Side-chain changes in an antibody Fv designed against UPF0235 protein glr3835

The target was UPF0235 protein glr3835 from Gloeobacterales.

Target sequence: MRSPLPPMPDPEAFPPGAVSVDAGGITLTVWAQPRASCSEVVGWQQNAFKVRLAAPPVEGKANAECVALIAAFFGVPRRQVSLVQGQQGRHKKIRIEAPADLLLVALQKLS

Starting Fv, numbered sequentially along each chain: VH: QVQLQQSGADLVRPGASVKLSCTASGFRYKVNYLHWVKQRPEQGLEWIGRINMHRQKGKYAPKFQDKATLTADTSSNTAYLQLSSLTSEDTAVYYCGRIPQMNSWGQGTTLTVSS VL: DIVMTQSQKLMSTSVGDRVSITCKASQIVRSVLAWYQQKPGQSPKPLIYLASRRQTGVPDRFTGSGSGTDFTLTINNVQSDDLADYFCLQSYSDIDTFGAGTKLELK

In silico complex, binder last:
């Protein structure tokens, strides 16, 4: 009955625990490094999606910059990206609410 | 919002090589990928490839693997498209862009290959 | 490579009309499809991403639909400013590919 859809990029093709997928989007494990001169996505490092943030390590400012950077990376509106865990640390869980097809393809092309 | 500034128009002879540039500016964020697109006069768009700015590694459409070389200078946030062994078929406008994730395209660089 | 086919190379229309531009993929691309508008002498302008989502600043009269292999860009209440070339792009595979384009012109 179910026509096989072409496989999406397999979440297990990413570092362990770095990406989880559900019906509404993905949750990404992010390693944030504050105090950078410019915000940027670094790539996969230490089983996390490493980013550098042009923000002080003050919880609200670094978190807002992280959400904004991730939204820009995926090309989705900022309101679709939220911090769901790790508000006070450098290791964060970031929720992106968008079709997984777009998100996983973008991550796969990073490597 | 990131803006993409491309190098100016160029007129070159067949058999030569050329290197086109695309610089991302206005950046709150460093750009991870830049894409290159070819458009011959009154023709459609052809995807050439993309460059991973951090790894400085290109991915190419098969048609362009022996024609194009993509490089980057991350310190200046600049990507380069090198085209070799130029022929009249290489006469085109070349765009850089952040597609499909972003709505930013450069202004295009017109390359004319003429003897 | 995934071939993107826009079977309509040229479409003639009038202001106020509804126009549908089609794009067919040779393989399933799910919803990872975008639409671009290009006017003479200009860079392409993003219109639609993920088959149906409008880019910021794109008027509501532009709608995208479809998934899998068959996609449609619909322009309701065509304006003279909408007369342009329209291209689809798949980004599902590692190699992105454009359709050949559809030119929309005034009758």
């Amino acid at each position: 009955m179910r026509s096989p859809l072409p496989p999406m990029p397999d979440p297990e093709a990413f570092p362990p625990g770095a990406v989880s997928v559900d019906a509404g989007g993905i949750t990404l494990t992010v390693w944030a490094q504050p105090r950078a001169s410019c915000s940027e996505v670094v790539g996969w490092q230490q089983n996390a999606f490493k980013v550098r943030l042009a923000a002080p390590p003050v919880e609200g400012k670094a978190n807002a910059e992280c959400v904004a950077l991730i939204a820009a990376f995926f090309g989705v509106p900022r309101r679709q990206v939220s911090l769901v865990q790790g508000q006070q640390g450098r290791h964060k869980k970031i929720r992106i609410e968008a079709p997984a097809d777009l998100l996983l393809v973008a991550l796969q092309k990073l490597s | 919002q990131v803006q993409l500034q491309q190098s100016g128009a160029d007129l070159v002879r067949p058999g030569a090589s050329v290197k086109l540039s695309c610089t991302a500016s206005g950046f709150r964020y460093k750009v991870n990928y830049l894409h290159w697109v070819k458009q011959r006069p009154e023709q459609g768009l052809e995807w050439i490839g993309r460059i991973n700015m951090h790894r400085q590694k290109g991915k190419y459409a098969p048609k362009f693997q022996d024609k194009a070389t993509l490089t980057a200078d991350t310190s200046s946030n600049t990507a380069y498209l090198q085209l070799s062994s130029l022929t009249s078929e290489d006469t085109a406008v070349y765009y850089c862009g952040r597609i499909p994730q972003m709505n930013s395209w450069g202004q295009g660089t017109t390359l004319t290959v003429s003897s | 490579d995934i071939v993107m086919t826009q079977s309509q190379k040229l479409m003639s229309t009038s202001v106020g009309d509804r126009v549908s531009i089609t794009c067919k993929a040779s393989q399933i691309v799910r919803s990872v499809l975008a639409w671009y508008q290009q006017k003479p002498g200009q860079s392409p302008k993003p219109l639609i991403y993920l088959a149906s989502r409008r880019q910021t600043g794109v008027p509501d009269r532009f709608t995208g639909s479809g998934s899998g292999t068959d996609f449609t860009l619909t322009i309701n209440n065509v304006q003279s400013d909408d007369l342009a070339d329209y291209f689809c792009l798949q980004s599902y595979s590692d190699i992105d590919t454009f359709g050949a384009g559809t030119k929309l012109e005034l009758k």

All structures and binding outcomes described here were predicted computationally, not measured.

Arginine in place of light-chain Ser31 was notable for greatly impairing predicted binding. The serine had only grazed target Asp101, and the mutant could not be placed reliably on the target. Despite the nearby acid, the site may have lacked room for a long, charged side chain. The starting design remained the baseline.

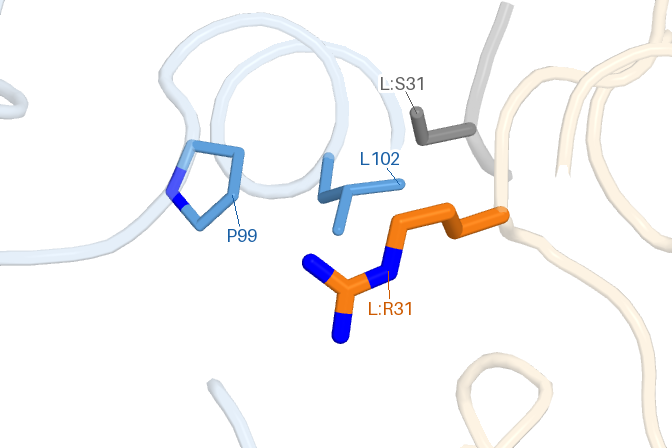
Arginine (orange) in place of light-chain Ser31 (gray), with target Pro99 and Leu102 (blue). The close-ups each come from a single predicted structure, whose polar contacts are dashed; only those that persist from model to model count as bonds in the text.

With threonine in place of heavy-chain Arg50, the modelled grip on the target was far looser. Arg50 had rested against target Lys109 despite their like charges, and without it no dependable binding arrangement emerged. Its packing may have outweighed the repulsion, and the arginine was retained.

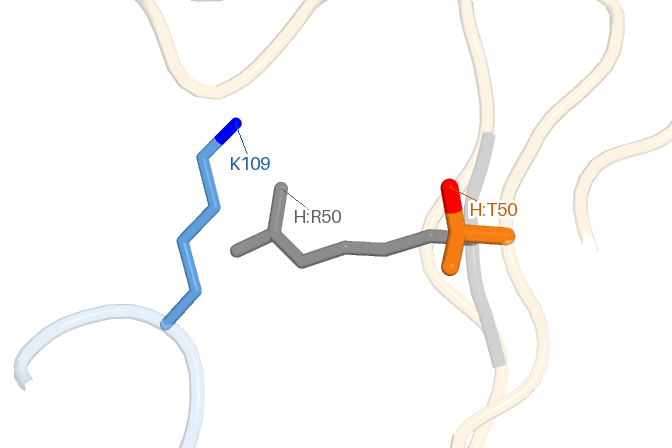
Threonine in place of heavy-chain Arg50, with target Lys109.

Relative to the baseline, arginine in place of light-chain Val32 sharply weakened the predicted association. Valine had packed against target Asp101. Arginine could in principle pair with that acid, but the mutant gave no convincing complex, perhaps because of crowding. The change was dropped.

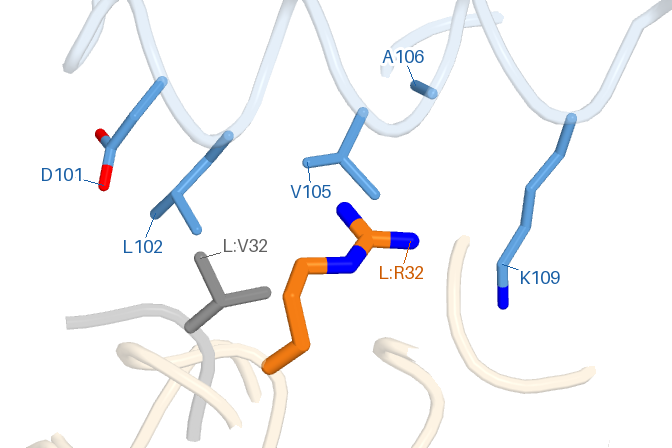
Arginine in place of light-chain Val32, with target Asp101, Leu102, Val105, Ala106 and Lys109.

With valine in place of light-chain Tyr92, computed affinity came out about even with the baseline. Tyrosine had lain against target Pro6 and hydrogen-bonded to the Pro7 backbone. Valine instead packed against Pro7, while light-chain Ser91 gained a hydrogen bond to target Lys109, possibly offsetting the loss. Tyrosine was kept.

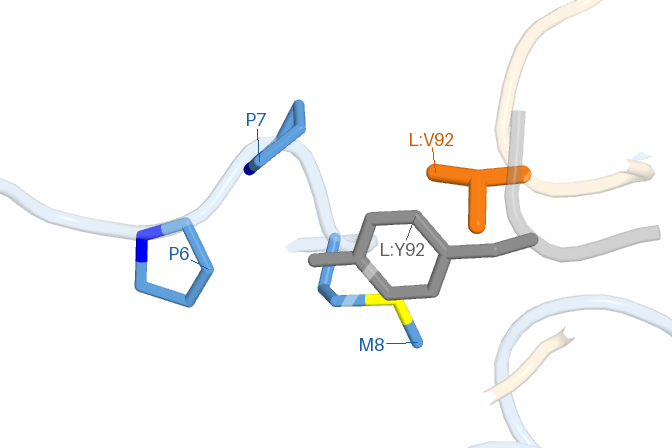
Valine in place of light-chain Tyr92, with target Pro6, Pro7 and Met8.

In predicted binding, the mutant with arginine in place of heavy-chain Lys30 was improved. Arginine preserved the packing against target Cys38 and Glu40 and the backbone-to-backbone hydrogen bond with Ser39, and added a salt bridge to Glu40. Its longer reach and broad guanidinium group probably suited that carboxylate better. Elsewhere, heavy-chain Phe27 settled against target Ala72, and heavy-chain Tyr33 lost its packing with target Lys109. This mutant became the baseline.

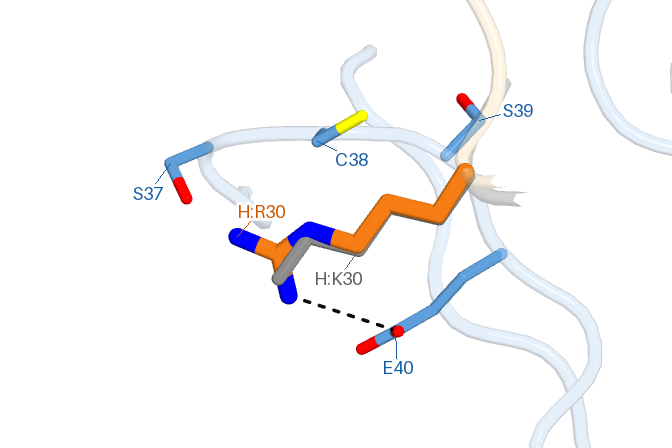
Arginine in place of heavy-chain Lys30, with target Ser37, Cys38, Ser39 and Glu40.

Isoleucine in place of light-chain Val32 was of interest because it scarcely moved predicted binding. Both residues sat against target Asp101. The site apparently accepted a slightly larger nonpolar group, though it had not accepted arginine. Valine stayed.

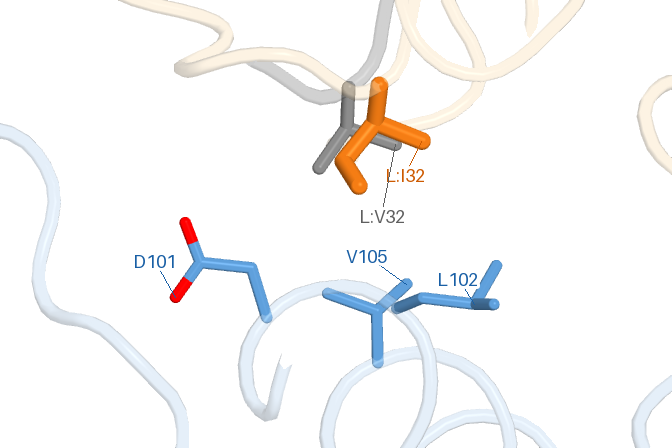
Isoleucine in place of light-chain Val32, with target Asp101, Leu102 and Val105.

With proline in place of heavy-chain His54 and leucine in place of heavy-chain Pro100, the modelled grip was tighter than before. His54 had packed against target Val42, whereas proline only brushed Val41 and Val42. Position 100 exchanged target Phe74 for Leu102, a natural nonpolar partner for leucine. Heavy-chain Asn52 regained a hydrogen bond to the target Leu110 backbone, and light-chain Tyr92 picked up contact with target Pro9. Neither change could be credited alone, and both entered the baseline.

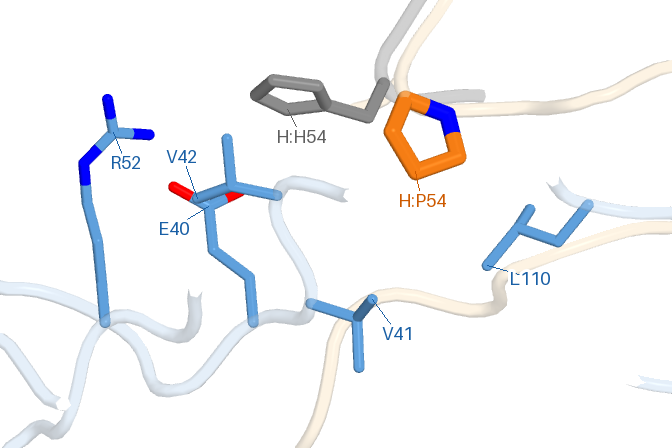
Proline in place of heavy-chain His54, with target Glu40, Val41, Val42, Arg52 and Leu110.

Compared with that baseline, leucine in place of light-chain Arg53 did not appreciably alter the predicted association. Arginine had leaned on target Pro99, which leucine hardly reached, suggesting that this contact contributed little. The change was not adopted.

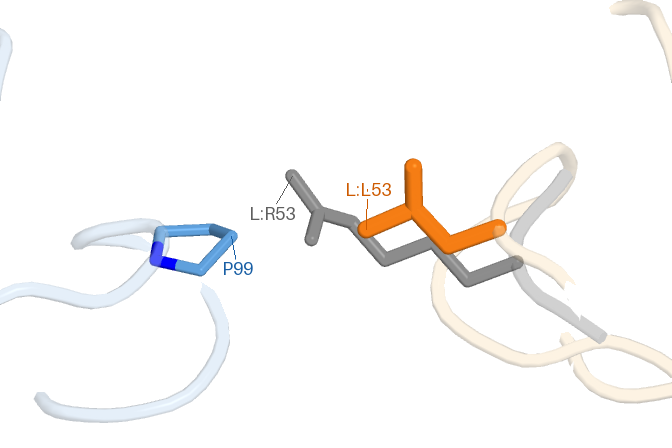
Leucine in place of light-chain Arg53, with target Pro99.

With leucine in place of light-chain Asp96, computed affinity came out far behind. A salt bridge to target Lys109 gave way to a glancing contact, probably depriving the lysine of an important countercharge. Heavy-chain Arg50 no longer held its charge near Lys109, and the contacts of heavy-chain Asn52 with target Leu110 and light-chain Tyr92 with target Pro9 disappeared. A new hydrogen bond from heavy-chain Arg55 to the target Val42 backbone evidently did not compensate, and aspartate was retained.

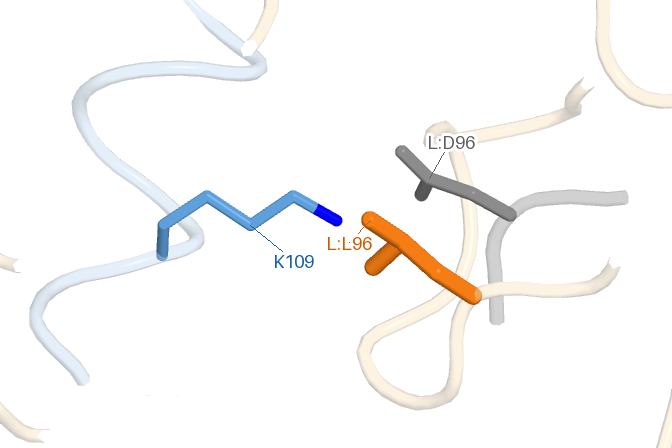
Leucine in place of light-chain Asp96, with target Lys109.

In modelled binding, the mutant with aspartate in place of heavy-chain Tyr29 was severely impaired. Tyrosine had nestled against target Ser39, Ala68, Leu69 and Ala72, whereas aspartate merely skimmed Arg78. The Fv shifted, and heavy-chain Phe27, Arg28 and Arg30 lost their respective contacts with target Ala72, Glu65 and Cys38. The ring seemed to anchor this loop on a largely nonpolar patch ill suited to a short acid. The baseline stood.

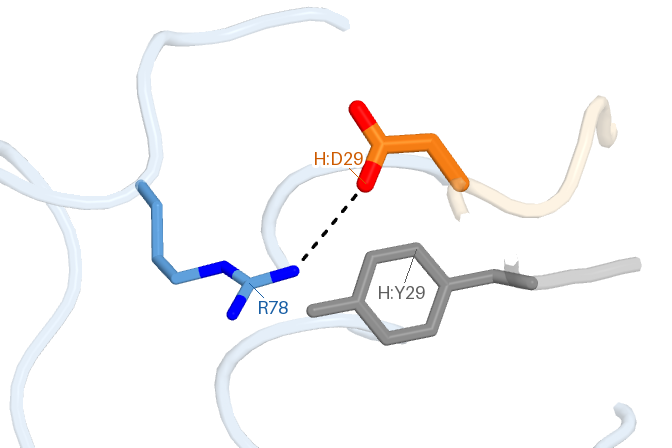
Aspartate in place of heavy-chain Tyr29, with target Arg78 and the previous binder superimposed on the new pose.

Alanine in place of heavy-chain Asn32 merited attention because it improved predicted binding. Both residues packed against target Phe73, and the asparagine had by then lost its original hydrogen bond to the target Val41 backbone. A methyl group may have suited this nonpolar surface better than an unpaired amide. Heavy-chain Pro54 also closed onto target Val42, although light-chain Tyr92 lost its packing with target Pro6 and Pro9. The change was carried forward.

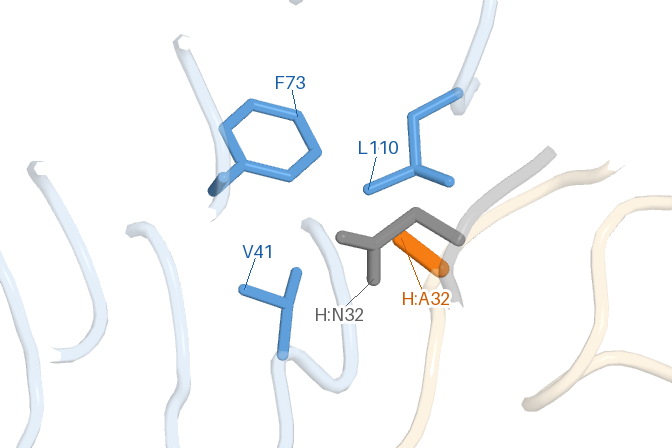
Alanine in place of heavy-chain Asn32, with target Val41, Phe73 and Leu110.

With tyrosine in place of light-chain Gln55, the expected grip was about as tight as before. Neither side chain made a persistent contact with the target, which probably explained the indifference. Glutamine stayed.

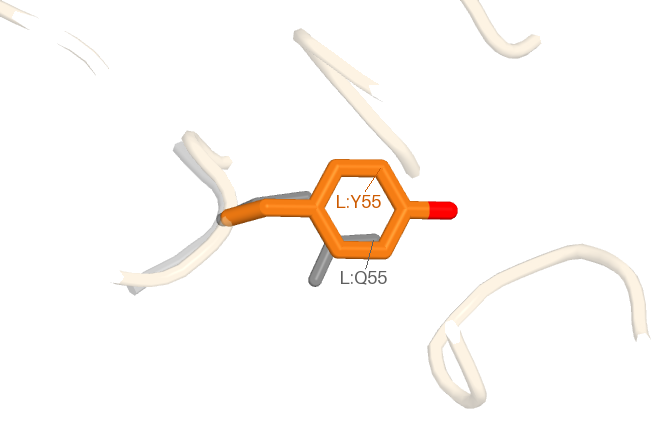
Tyrosine in place of light-chain Gln55, with no target residue near enough to draw.

Relative to the baseline, alanine in place of heavy-chain Phe27 weakened the predicted association. The ring had covered target Ala72, while alanine made no lasting contact and was presumably too short to reach that helix. Phenylalanine was kept.

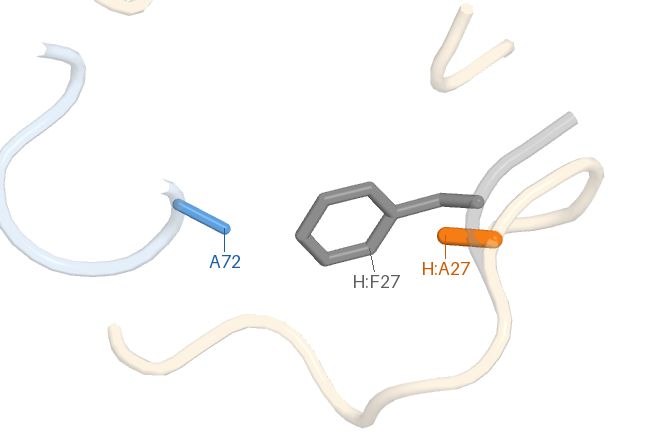
Alanine in place of heavy-chain Phe27, with target Ala72.

With lysine in place of heavy-chain Tyr29 and alanine in place of light-chain Ser93, computed affinity fell far behind the baseline. Lysine still touched target Ala68 and Leu69 but lost Ser39 and Ala72, and it formed a salt bridge with target Glu65 while heavy-chain Arg28 lost its own. Heavy-chain Pro54 stopped packing against target Val42, although heavy-chain Tyr33 and light-chain Val32 gained contact with target Lys109 and Asp101, respectively. The backbone of light-chain residue 93 kept its hydrogen bond to Lys109, so loss of the ring was the likelier cause, though the changes were not separated. Both were discarded.

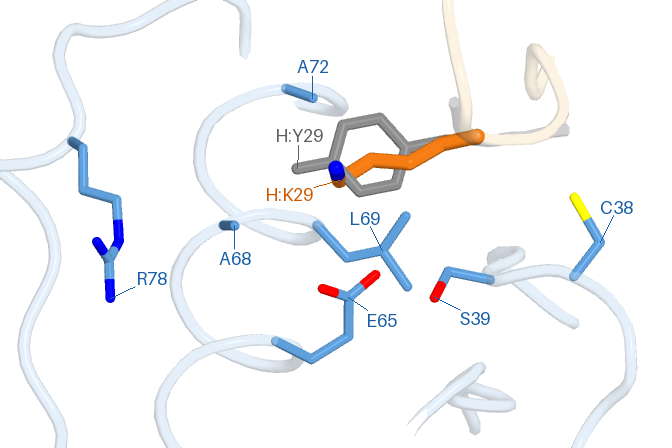
Lysine in place of heavy-chain Tyr29, with target residues including Ser39, Glu65, Ala68, Leu69 and Ala72.

In predicted binding, the mutant with histidine in place of heavy-chain Leu100 and phenylalanine in place of light-chain Leu50 was essentially unchanged. Histidine still met target Leu102, and phenylalanine added Asp101 to the existing contacts with Pro99 and Leu102. Heavy-chain Tyr33 gained packing with target Lys109 and hydrogen bonds to the Ala106 and Leu110 backbones, while heavy-chain Arg50 lost its bond to the Lys109 backbone. The contacts did not explain the absence of a gain, and neither change was kept.

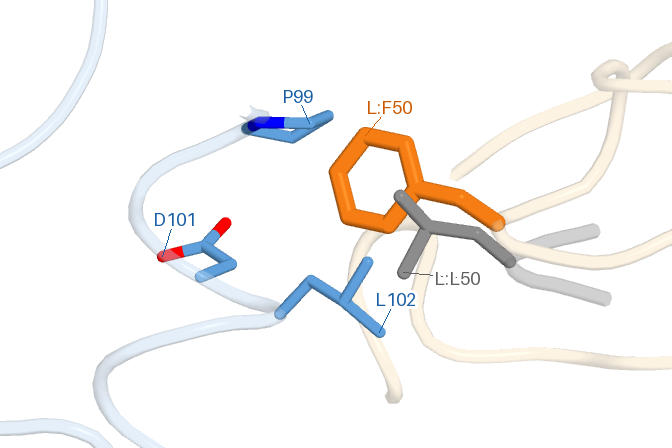
Phenylalanine in place of light-chain Leu50, with target Pro99, Asp101 and Leu102.

The best design combined heavy-chain Arg30, Ala32, Pro54 and Leu100 with the original light chain. It was predicted to bind far better than the starting Fv, through a confidently modelled interface.

Final sequence: VH: QVQLQQSGADLVRPGASVKLSCTASGFRYRVAYLHWVKQRPEQGLEWIGRINMPRQKGKYAPKFQDKATLTADTSSNTAYLQLSSLTSEDTAVYYCGRILQMNSWGQGTTLTVSS VL: DIVMTQSQKLMSTSVGDRVSITCKASQIVRSVLAWYQQKPGQSPKPLIYLASRRQTGVPDRFTGSGSGTDFTLTINNVQSDDLADYFCLQSYSDIDTFGAGTKLELK

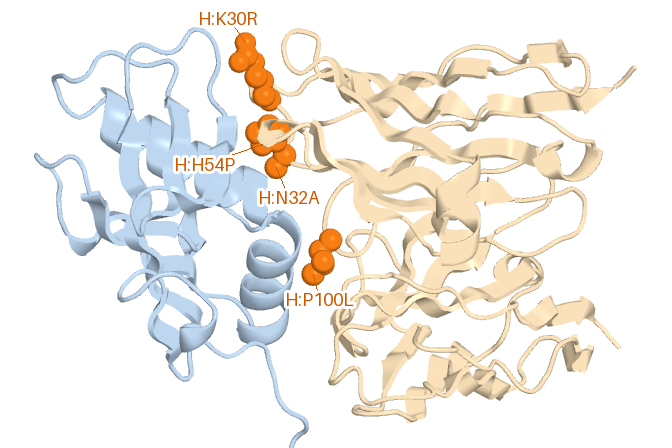
The final complex, with the target pale blue, the binder pale orange and side chains that differ from the start as orange spheres.

Overall, the predictions favored aromatic side chains at heavy-chain positions 27 and 29 against the target helix around Ala72, arginine at heavy-chain 30 beside target Glu40, and a small nonpolar residue at heavy-chain 32 against target Phe73. Heavy-chain Pro54 and Leu100, facing target Val42 and Leu102, were favored as a pair. Around target Lys109, the models preferred both the acid of light-chain Asp96 and the long side chain of heavy-chain Arg50. They disfavored either charge at heavy-chain 29, shortening heavy-chain 27 or 50, a nonpolar replacement at light-chain 96, and arginine at light-chain 31 or 32, while the changes tried at light-chain 53, 55 and 92 made little predicted difference.